The target is a bacterial beta-ketoacyl-[acyl-carrier-protein] synthase III N-terminal domain-containing protein.

Target sequence: MQKFHQGSIAHICSIVPSKKIVNSQIDNFDEKDKKKIIKQIGVEQRYILNKDKEKISDLYLMAADETLKTLSWDKDSIDAIIVVSQSNEFRFPAMACYLQGVLGLRRDNFLAFDVNLGCSGYVYGLNIAYNYITNGLKRVLLFAGDISSDVVDFNSRDTAFLFGDGVSCTAIENKACQSYFCFKTLGEGYDCIIAPYGGGSICK

Starting minibinder: DEIRVADLREYDFKGIPLNKEIQLDDDYFLVMTRYRIEDNQLITEGILIEEDSSGRRKYIPAKFIIYVPPFGGTLAVFIVV

Backbone model:
């Protein structure tokens, strides 16, 4: 288990996209089956990206603007951006680099990179940020986001009711605080939920 | 990335029952005592247990962010004391 004596979460902002999916209103399934699935899963509604009107990059910018405004953080005081996502708009450049430029953050001694991880990737992003804080960084913005709707088959019972889209911005600062990380990896289950196509691959 | 709902039903937060000790490593155990939602985030609360080489235990109130992947992968735990 990893121990930290420096690092604190100053703020978290979560932004959801505009298109609401109400699970009881999905028309690809029988009404009786829909009620059973919704009751079992406990998810009544979720939000997905409206590709005609919005981009995931816009959601990241909204989260960052709200975070910096709430904290009154000077843009030149930010040391790094980390973006945890499997659904970024570009293959090049990194989403983190794009955000640094558009937000007008500091250029010199500034770290910007993406991490291609889903689910648990947020905790990995936190861990990376906390290690940077231990090594002298003062302020890190960690973004997490996915557009799962790009890879989800909405006609499949297994996936149609589960996945929504969204982003978050987490501001991490160099403050004395006691924190711990624990990671356990079960690689033998890799094929239980896999997106073999959709990014650089082709879905069936 | 809100851990509100779907992961709890399908993959059995059954792997992390309330009021049961989960060993993190040789010296640390976790007991989850309750959930709550604050600012659209699932906050998991409980006790971090630190055990020394003589078997003496220190009980520390803590908050957690925990990811239990639905289909295998990485169990990731972040703990704030």
């Amino acid at each position: 288990m990893q121990k930290f004596h420096q690092g604190s979460i100053a703020h978290i902002c979560s932004i959801v996209p505009s298109k609401k999916i109400v699970n009881s209103q999905i028309d690809n399934f029988d009404e009786k089956d829909k009620k059973k699935i919704i009751k079992q899963i406990g998810v009544e509604q979720r939000y997905i990206l409206n590709k005609d009107k919005e981009k995931i990059s816009d959601l990241y910018l909204m989260a960052a603007d709200e975070t910096l405004k709430t904290l009154s953080w000077d843009k030149d005081s930010i040391d790094a951006i980390i973006v945890v996502s499997q659904s970024n708009e570009f293959r090049f450049p990194a989403m983190a680099c794009y955000l640094q430029g558009v937000l007008g953050l500091r250029r010199d001694n500034f770290l910007a990179f993406d991490v291609n991880l889903g689910c648990s990737g947020y905790v990995y992003g936190l861990n990376i940020a906390y290690n940077y804080i231990t090594n002298g960084l003062k302020r890190v913005l960690l973004f997490a986001g996915d557009i799962s709707s790009d890879v989800v088959d909405f006609n499949s019972r297994d996936t149609a009711f589960l996945f929504g889209d969204g982003v978050s911005c987490t501001a991490i600062e160099n403050k004395a605080c006691q924190s711990y990380f624990c990671f356990k990896t079960l690689g033998e289950g890799y094929d239980c939920i896999i997106a073999p196509y959709g990014g650089g691959s082709i879905c069936k | 990335d809100e851990i509100r709902v779907a992961d709890l039903r399908e993959y059995d937060f059954k792997g992390i029952p309330l009021n049961k000790e989960i060993q993190l490593d040789d010296d640390y155990f976790l007991v989850m005592t309750r959930y709550r939602i604050e600012d659209n985030q699932l906050i998991t609360e409980g006790i971090l247990i630190e055990e020394d080489s003589s078997g003496r235990r220190k009980y520390i109130p803590a908050k957690f962010i925990i990811y239990v992947p639905p289909f295998g992968g990485t169990l990731a735990v972040f703990i704030v004391v």

Every structure and binding outcome here is a computed prediction rather than a laboratory measurement.

## Trial 1

The binder receives serine in place of Arg9 and valine in place of both Ile65 and Ile79. Arg9 grazes target Gln40, Ile65 grazes target Tyr122 and Val123, and Ile79 packs against target Tyr180 while their backbones hydrogen-bond. Would this variant hurt the predicted grip?

Result: No, binding should hold about steady. The variant cannot be placed reliably on the target, so its contacts are unknown. The starting binder remains the working design.

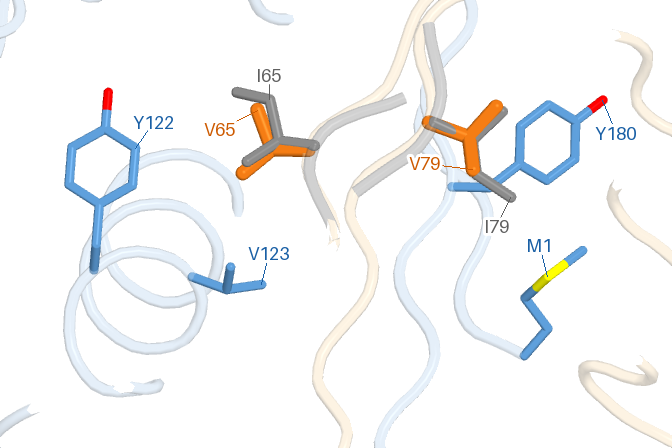
Valines in place of Ile65 and Ile79 near target Tyr122, Val123 and Tyr180, with old side chains gray, new ones orange and target residues blue. Only one of the repeated predictions is pictured each time, with dashes for its possible hydrogen bonds; some don't hold up in repeat predictions, and the text doesn't count them.

## Trial 2

Binder Leu48 and Val81 both lean on target Tyr180, and Val81 shares a backbone hydrogen bond with target Gln178. Does valine in place of Leu48, with isoleucine in place of Val81, compromise predicted binding?

Result: Yes, it does. Even conservative substitutions may upset the fit around Tyr180, though there is no dependable pose to confirm this.

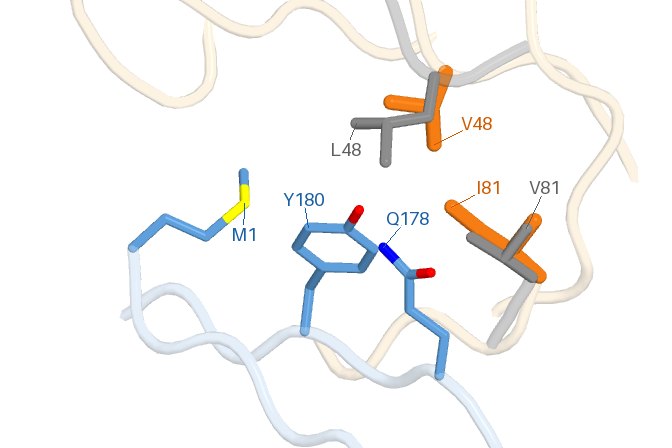
Valine in place of Leu48 and isoleucine in place of Val81, near target Gln178 and Tyr180.

## Trial 3

Take valine in place of Ala6, valine in place of Tyr67 and serine in place of Phe71. On the target, Ala6 brushes Val43 and Leu162, Tyr67 covers Cys119, Ser120, Tyr122 and Val123, and Phe71 meets Cys192 and Ile193. Is this variant predicted to bind less or more avidly?

Result: About equally avidly, so it is set aside. Val67 keeps target Cys119 and Ser120, and Ser71 keeps target Cys192. A shift brings binder Pro70 against target Ile193, perhaps offsetting the lost aromatic packing.

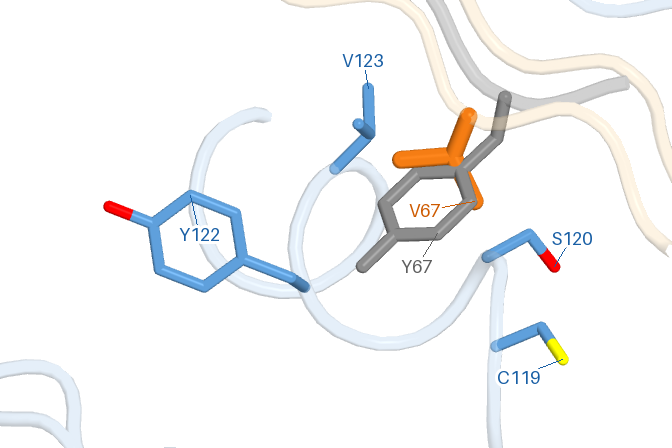
Valine in place of Tyr67, near target Cys119, Ser120, Tyr122 and Val123.

## Trial 4

Binder Gln41 rests on target Ile12, Phe71 on target Cys192 and Ile193, and Val77 pairs backbones with target Cys182. What is the predicted effect of tyrosine in place of both Gln41 and Phe71, plus methionine in place of Val77?

Result: Neutral, and the working design stands. Tyr41 hydrogen-bonds to target Cys119's backbone, Tyr71 keeps the old ring's partners, and Met77 adds packing against Cys182. The shifted binder loses its hold on target Lys184 through Gln23 and on target Val123 through Tyr67, so gains and losses may cancel.

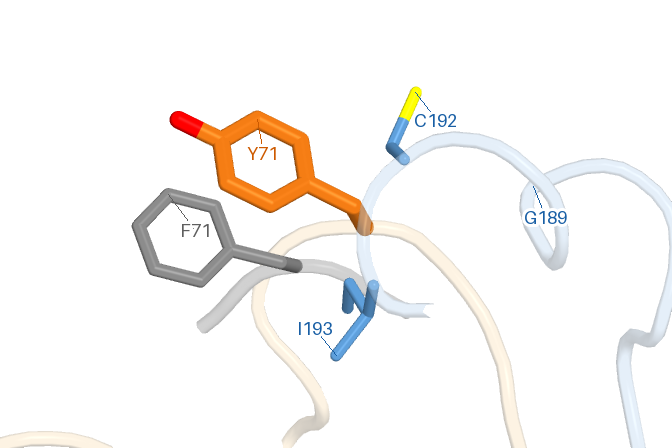
Tyrosine in place of Phe71, near target Cys192 and Ile193.

## Trial 5

Gln41, on the binder's third strand, lies against target Ile12. Would methionine in place of Gln41 hurt the modelled grip?

Result: No, binding should stay much the same, and the substitution is not kept. Met41 finds no lasting partner, suggesting that the Ile12 contact contributes little in this design.

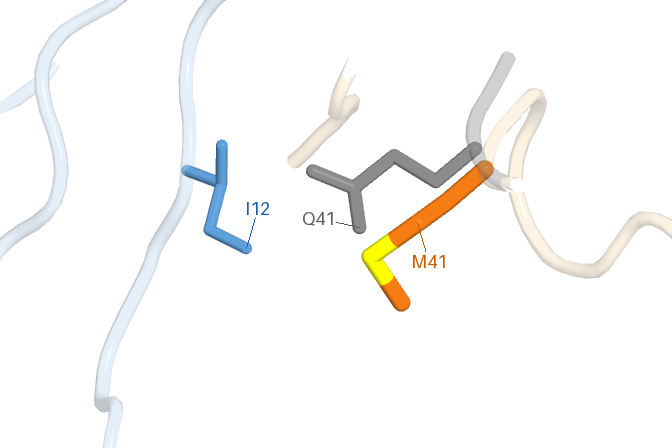
Methionine in place of Gln41, near target Ile12.

## Trial 6

In the binder's loops, Ala6 skims target Val43 and Leu162, and Thr74 sits against target Tyr124. Does isoleucine in place of Ala6, with asparagine in place of Thr74, compromise predicted binding?

Result: No, it roughly matches the working design, which stays. The pose is too uncertain to explain why.

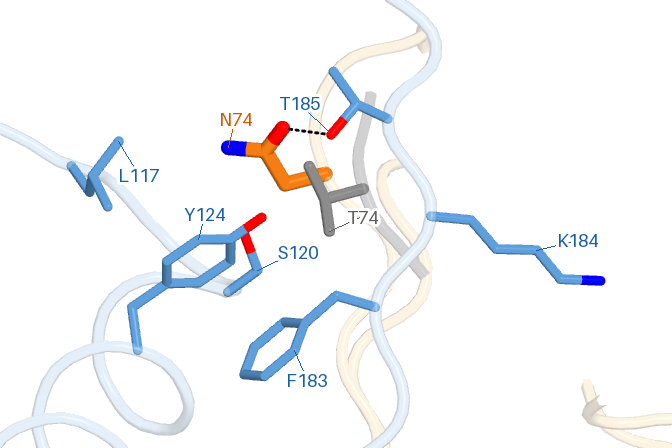
Asparagine in place of Thr74, near target Tyr124, Phe183 and Lys184.

## Trial 7

Now consider serine in place of Arg9 alone, removing a positive charge that just reaches target Gln40. Is the variant expected to bind less or more avidly?

Result: About equally avidly, and Arg9 stays. No reliable pose emerges, but this tie and that of trial 1 suggest the arginine adds little.

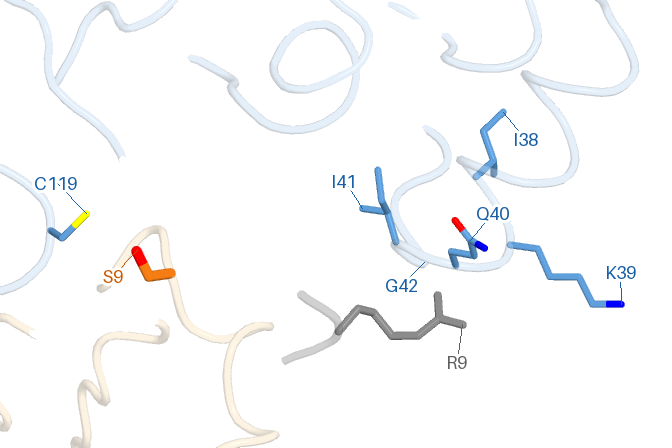
Serine in place of Arg9, laid onto the earlier pose near target Lys39 and Gln40.

## Trial 8

Tyr67, on the binder's fourth strand, covers target Cys119, Ser120, Tyr122 and Val123, while binder Val68 and Pro69 lack steady partners. How would you characterise serine in place of Tyr67, arginine in place of Val68 and asparagine in place of Pro69?

Result: Favourable: predicted binding improves, and this becomes the working design. Ser67 packs against target Ser120 and Val123, while Arg68 and Asn69 brush Ser120. Binder Ala76 gains packing with target Tyr124, and Val81 with target Gln178. The shifted seating may explain the benefit, but no single substitution can be credited.

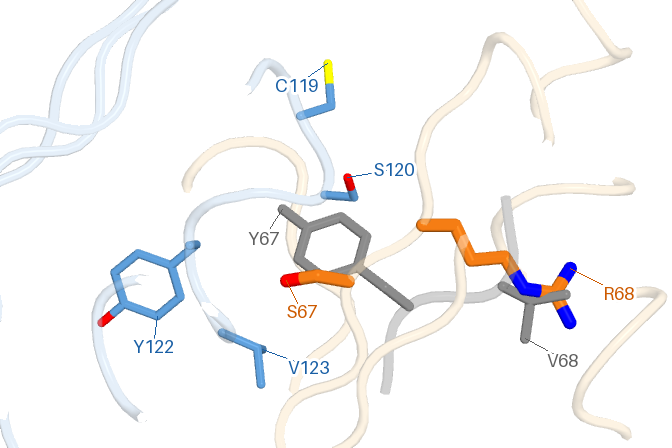
Serine in place of Tyr67 and arginine in place of Val68, near target Ser120 and Val123.

## Trial 9

Try asparagine in place of Pro70, aspartate in place of Phe71 and valine in place of Phe78. On the target, Pro70 meets Phe163, Phe71 meets Ile193, and Phe78 nestles among Ile9, Val123, Leu126, Tyr130, Ser179 and Phe181. Would this variant hurt the grip?

Result: Yes, it is predicted to weaken binding. Lost hydrophobic surface is a plausible cause, although the new contacts cannot be modelled reliably.

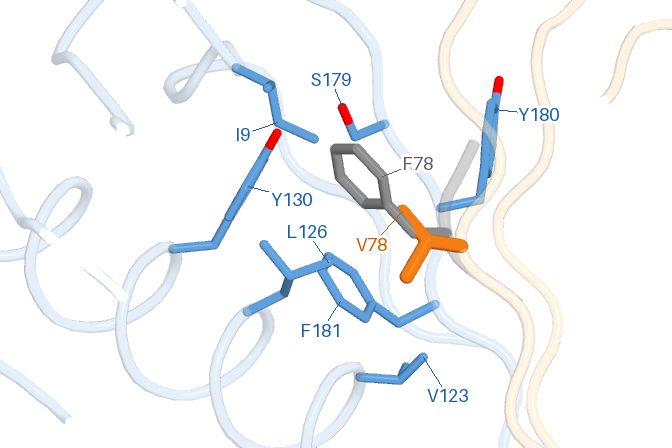
Valine in place of Phe78, near target Ile9, Leu126, Tyr130 and Phe181.

## Trial 10

Phe78, on the binder's fifth strand, occupies that same largely hydrophobic patch, whereas binder Thr44 has no stable target contact. Does isoleucine in place of Thr44, with leucine in place of Phe78, compromise predicted binding?

Result: No, it is a large improvement, and both enter the working design. Leu78 touches only target Phe181, and Ile44 still has no steady partner. Yet the binder shifts, setting its Ile3 against the target helix at Asp58, Leu59 and Met62. The smaller leucine may permit this seating, or isoleucine may stabilise the binder's sheet.

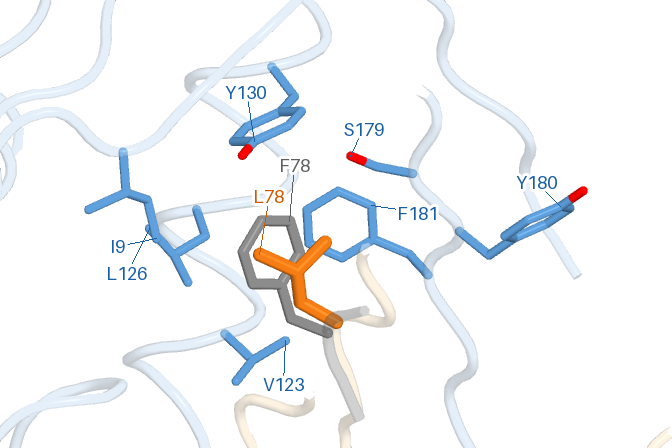
Leucine in place of Phe78, near target Ile9, Leu126, Tyr130 and Phe181.

## Trial 11

Binder Ser67 now packs against target Ser120 and hydrogen-bonds to its backbone. With tyrosine in place of Ser67, restoring the original residue, is binding predicted to be less or more avid?

Result: More avid, and the tyrosine is carried forward. It holds no steady target contact, so the gain has no direct explanation. As the pose adjusts, binder Leu75 gains packing with target Lys184 and Ala76 loses target Tyr124. What suits position 67 may depend on the rest of the binder.

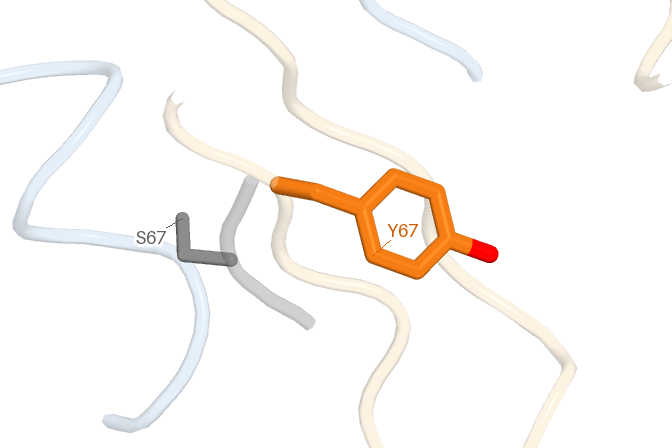
Tyrosine in place of Ser67, with the old binder laid onto the new pose.

## Trial 12

Next come asparagine in place of Asp1, methionine in place of Ile3 and arginine in place of Leu48. Asp1's backbone hydrogen-bonds to target Lys53, Ile3 sits among target Pro17, Glu54, Asp58, Leu59 and Met62, and Leu48 meets target Tyr180. Would this variant hurt the grip?

Result: Yes, predicted binding weakens greatly. Asn1 keeps the bond and adds target Ser18, and Arg48 still meets Tyr180, but Met3 loses Pro17 and Glu54. Despite new contacts elsewhere, binder Leu24, Gln41 and Leu75 lose packing too. Methionine may fit worse than branched isoleucine, or position 48 may tolerate charge poorly.

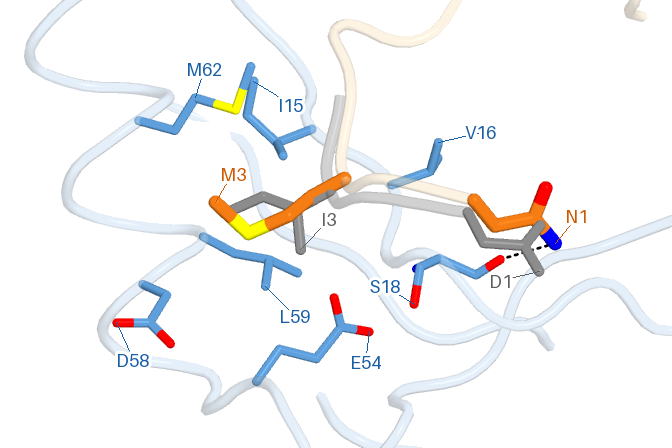
Asparagine in place of Asp1 and methionine in place of Ile3, near target Ser18, Asp58, Leu59 and Met62.

## Trial 13

Binder Glu2 grazes target Pro17 and Ser18. Val77 and Val81 pair backbones and pack with target Cys182 and Gln178 respectively, and Val81 also meets target Tyr180. Does histidine in place of Glu2, with tyrosine in place of both Val77 and Val81, compromise predicted binding?

Result: Yes, severely. His2 remains peripheral and the backbone bonds survive. Tyr81 adds target Ser179, but Tyr77 stops packing against Cys182, as does binder Arg4 against target Val16. The bulky rings may push the binder into a poorer seating, despite some fresh contacts.

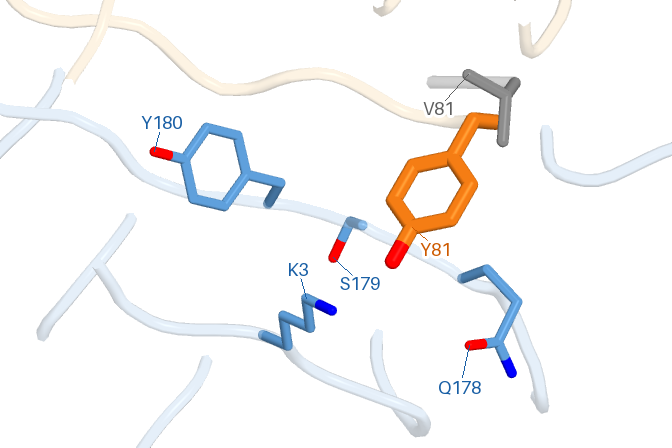
Tyrosine in place of Val81, near target Gln178, Ser179 and Tyr180.

## Trial 14

Binder Leu78 rests on target Phe181, and Ile79 pairs backbones with target Tyr180. With lysine in place of Leu78 and arginine in place of Ile79, is the binder predicted to hold less or more avidly?

Result: Far less avidly. It adopts a different pose, in which neither new residue keeps a steady contact. The cost of burying positive charge beside a hydrophobic patch probably disrupts the strand pairing.

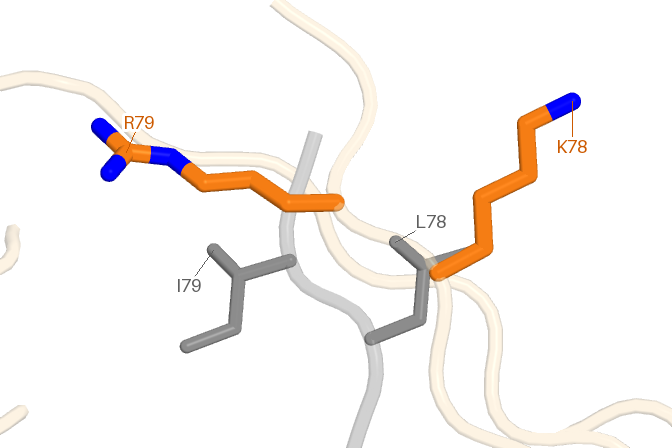
Lysine in place of Leu78 and arginine in place of Ile79, with the old binder laid onto the new pose.

## Trial 15

Binder Asp25 hydrogen-bonds to the backbone of target Met1, and Leu78 touches target Phe181. What is the effect of phenylalanine in place of both Asp25 and Leu78?

Result: Unfavourable: predicted binding suffers greatly. Phe78 regains target Ile9, Leu126, Tyr130 and Ser179. Phe25 trades the hydrogen bond for packing against target Met1 and Cys182, while binder Leu24 loses Met1. More contact need not help: the outcome fits a preference for leucine at 78, as trial 10 does, but losing Asp25 could also be responsible.

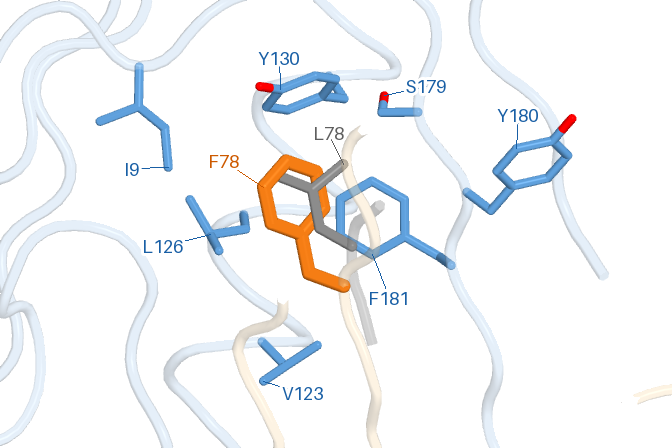
Phenylalanine in place of Leu78, near target Ile9, Leu126, Tyr130 and Phe181.

## Trial 16

Take lysine in place of Glu2, serine in place of Ala6 and aspartate in place of Tyr28. On the target, Glu2 skims Pro17 and Ser18, Ala6 packs and pairs backbones with Ser14, and Tyr28 lies against Met1. Would this variant hurt the grip?

Result: Yes, predicted binding falls sharply. Exchanging an aromatic ring for a charge beside Met1 may be costly, but without a trustworthy pose the cause stays open.

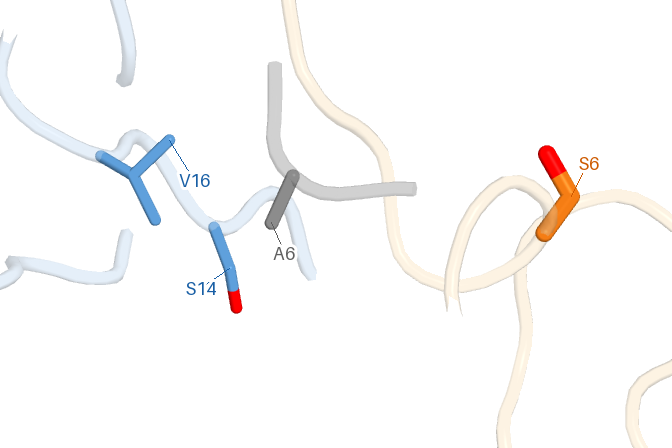
Serine in place of Ala6, laid onto the earlier pose near target Ser14 and Val16.

## What the predictions favour

The best design is that of trial 11, predicted to bind far better than the start. It carries isoleucine in place of Thr44, arginine in place of Val68, asparagine in place of Pro69 and leucine in place of Phe78.

Final sequence: DEIRVADLREYDFKGIPLNKEIQLDDDYFLVMTRYRIEDNQLIIEGILIEEDSSGRRKYIPAKFIIYRNPFGGTLAVLIVV

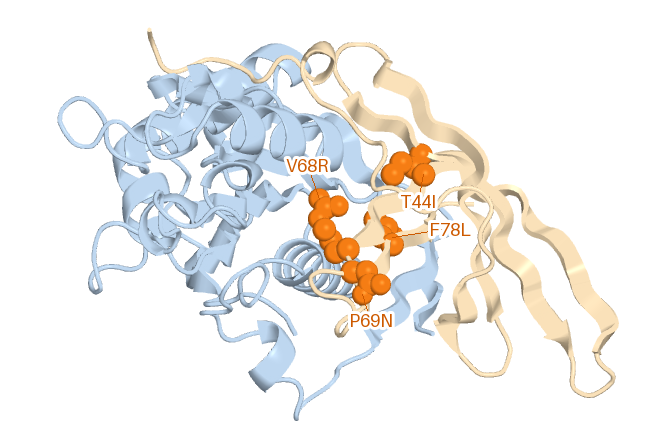
The final complex, with the target pale blue, the binder pale orange and side chains that differ from the start as orange spheres.

The predictions favour a hydrophobic binder strand whose Leu75, Val77, Ile79 and adjoining Val81 pair backbones with target Lys184, Cys182, Tyr180 and Gln178. Modest aliphatic side chains appear to suit it, including Ala76 against target Val123 and Phe183, and Leu78 against target Phe181.

They also favour a hold through the binder's N-terminal loop, with branched Ile3 against target Leu59 and Met62, and Arg4 and Ala6 pairing backbones with target Val16 and Ser14. Elsewhere, hydrophobic Leu24, hydrogen-bonding Asp25 and aromatic Tyr28 hold target Met1, Leu48 covers target Tyr180, and the long Arg68 lies along target Ser120 and Val123.

The models argue against positive charges at binder positions 48, 78 and 79, and aromatic rings at 25, 77, 78 and 81, though each warning rests on substitutions made in combination.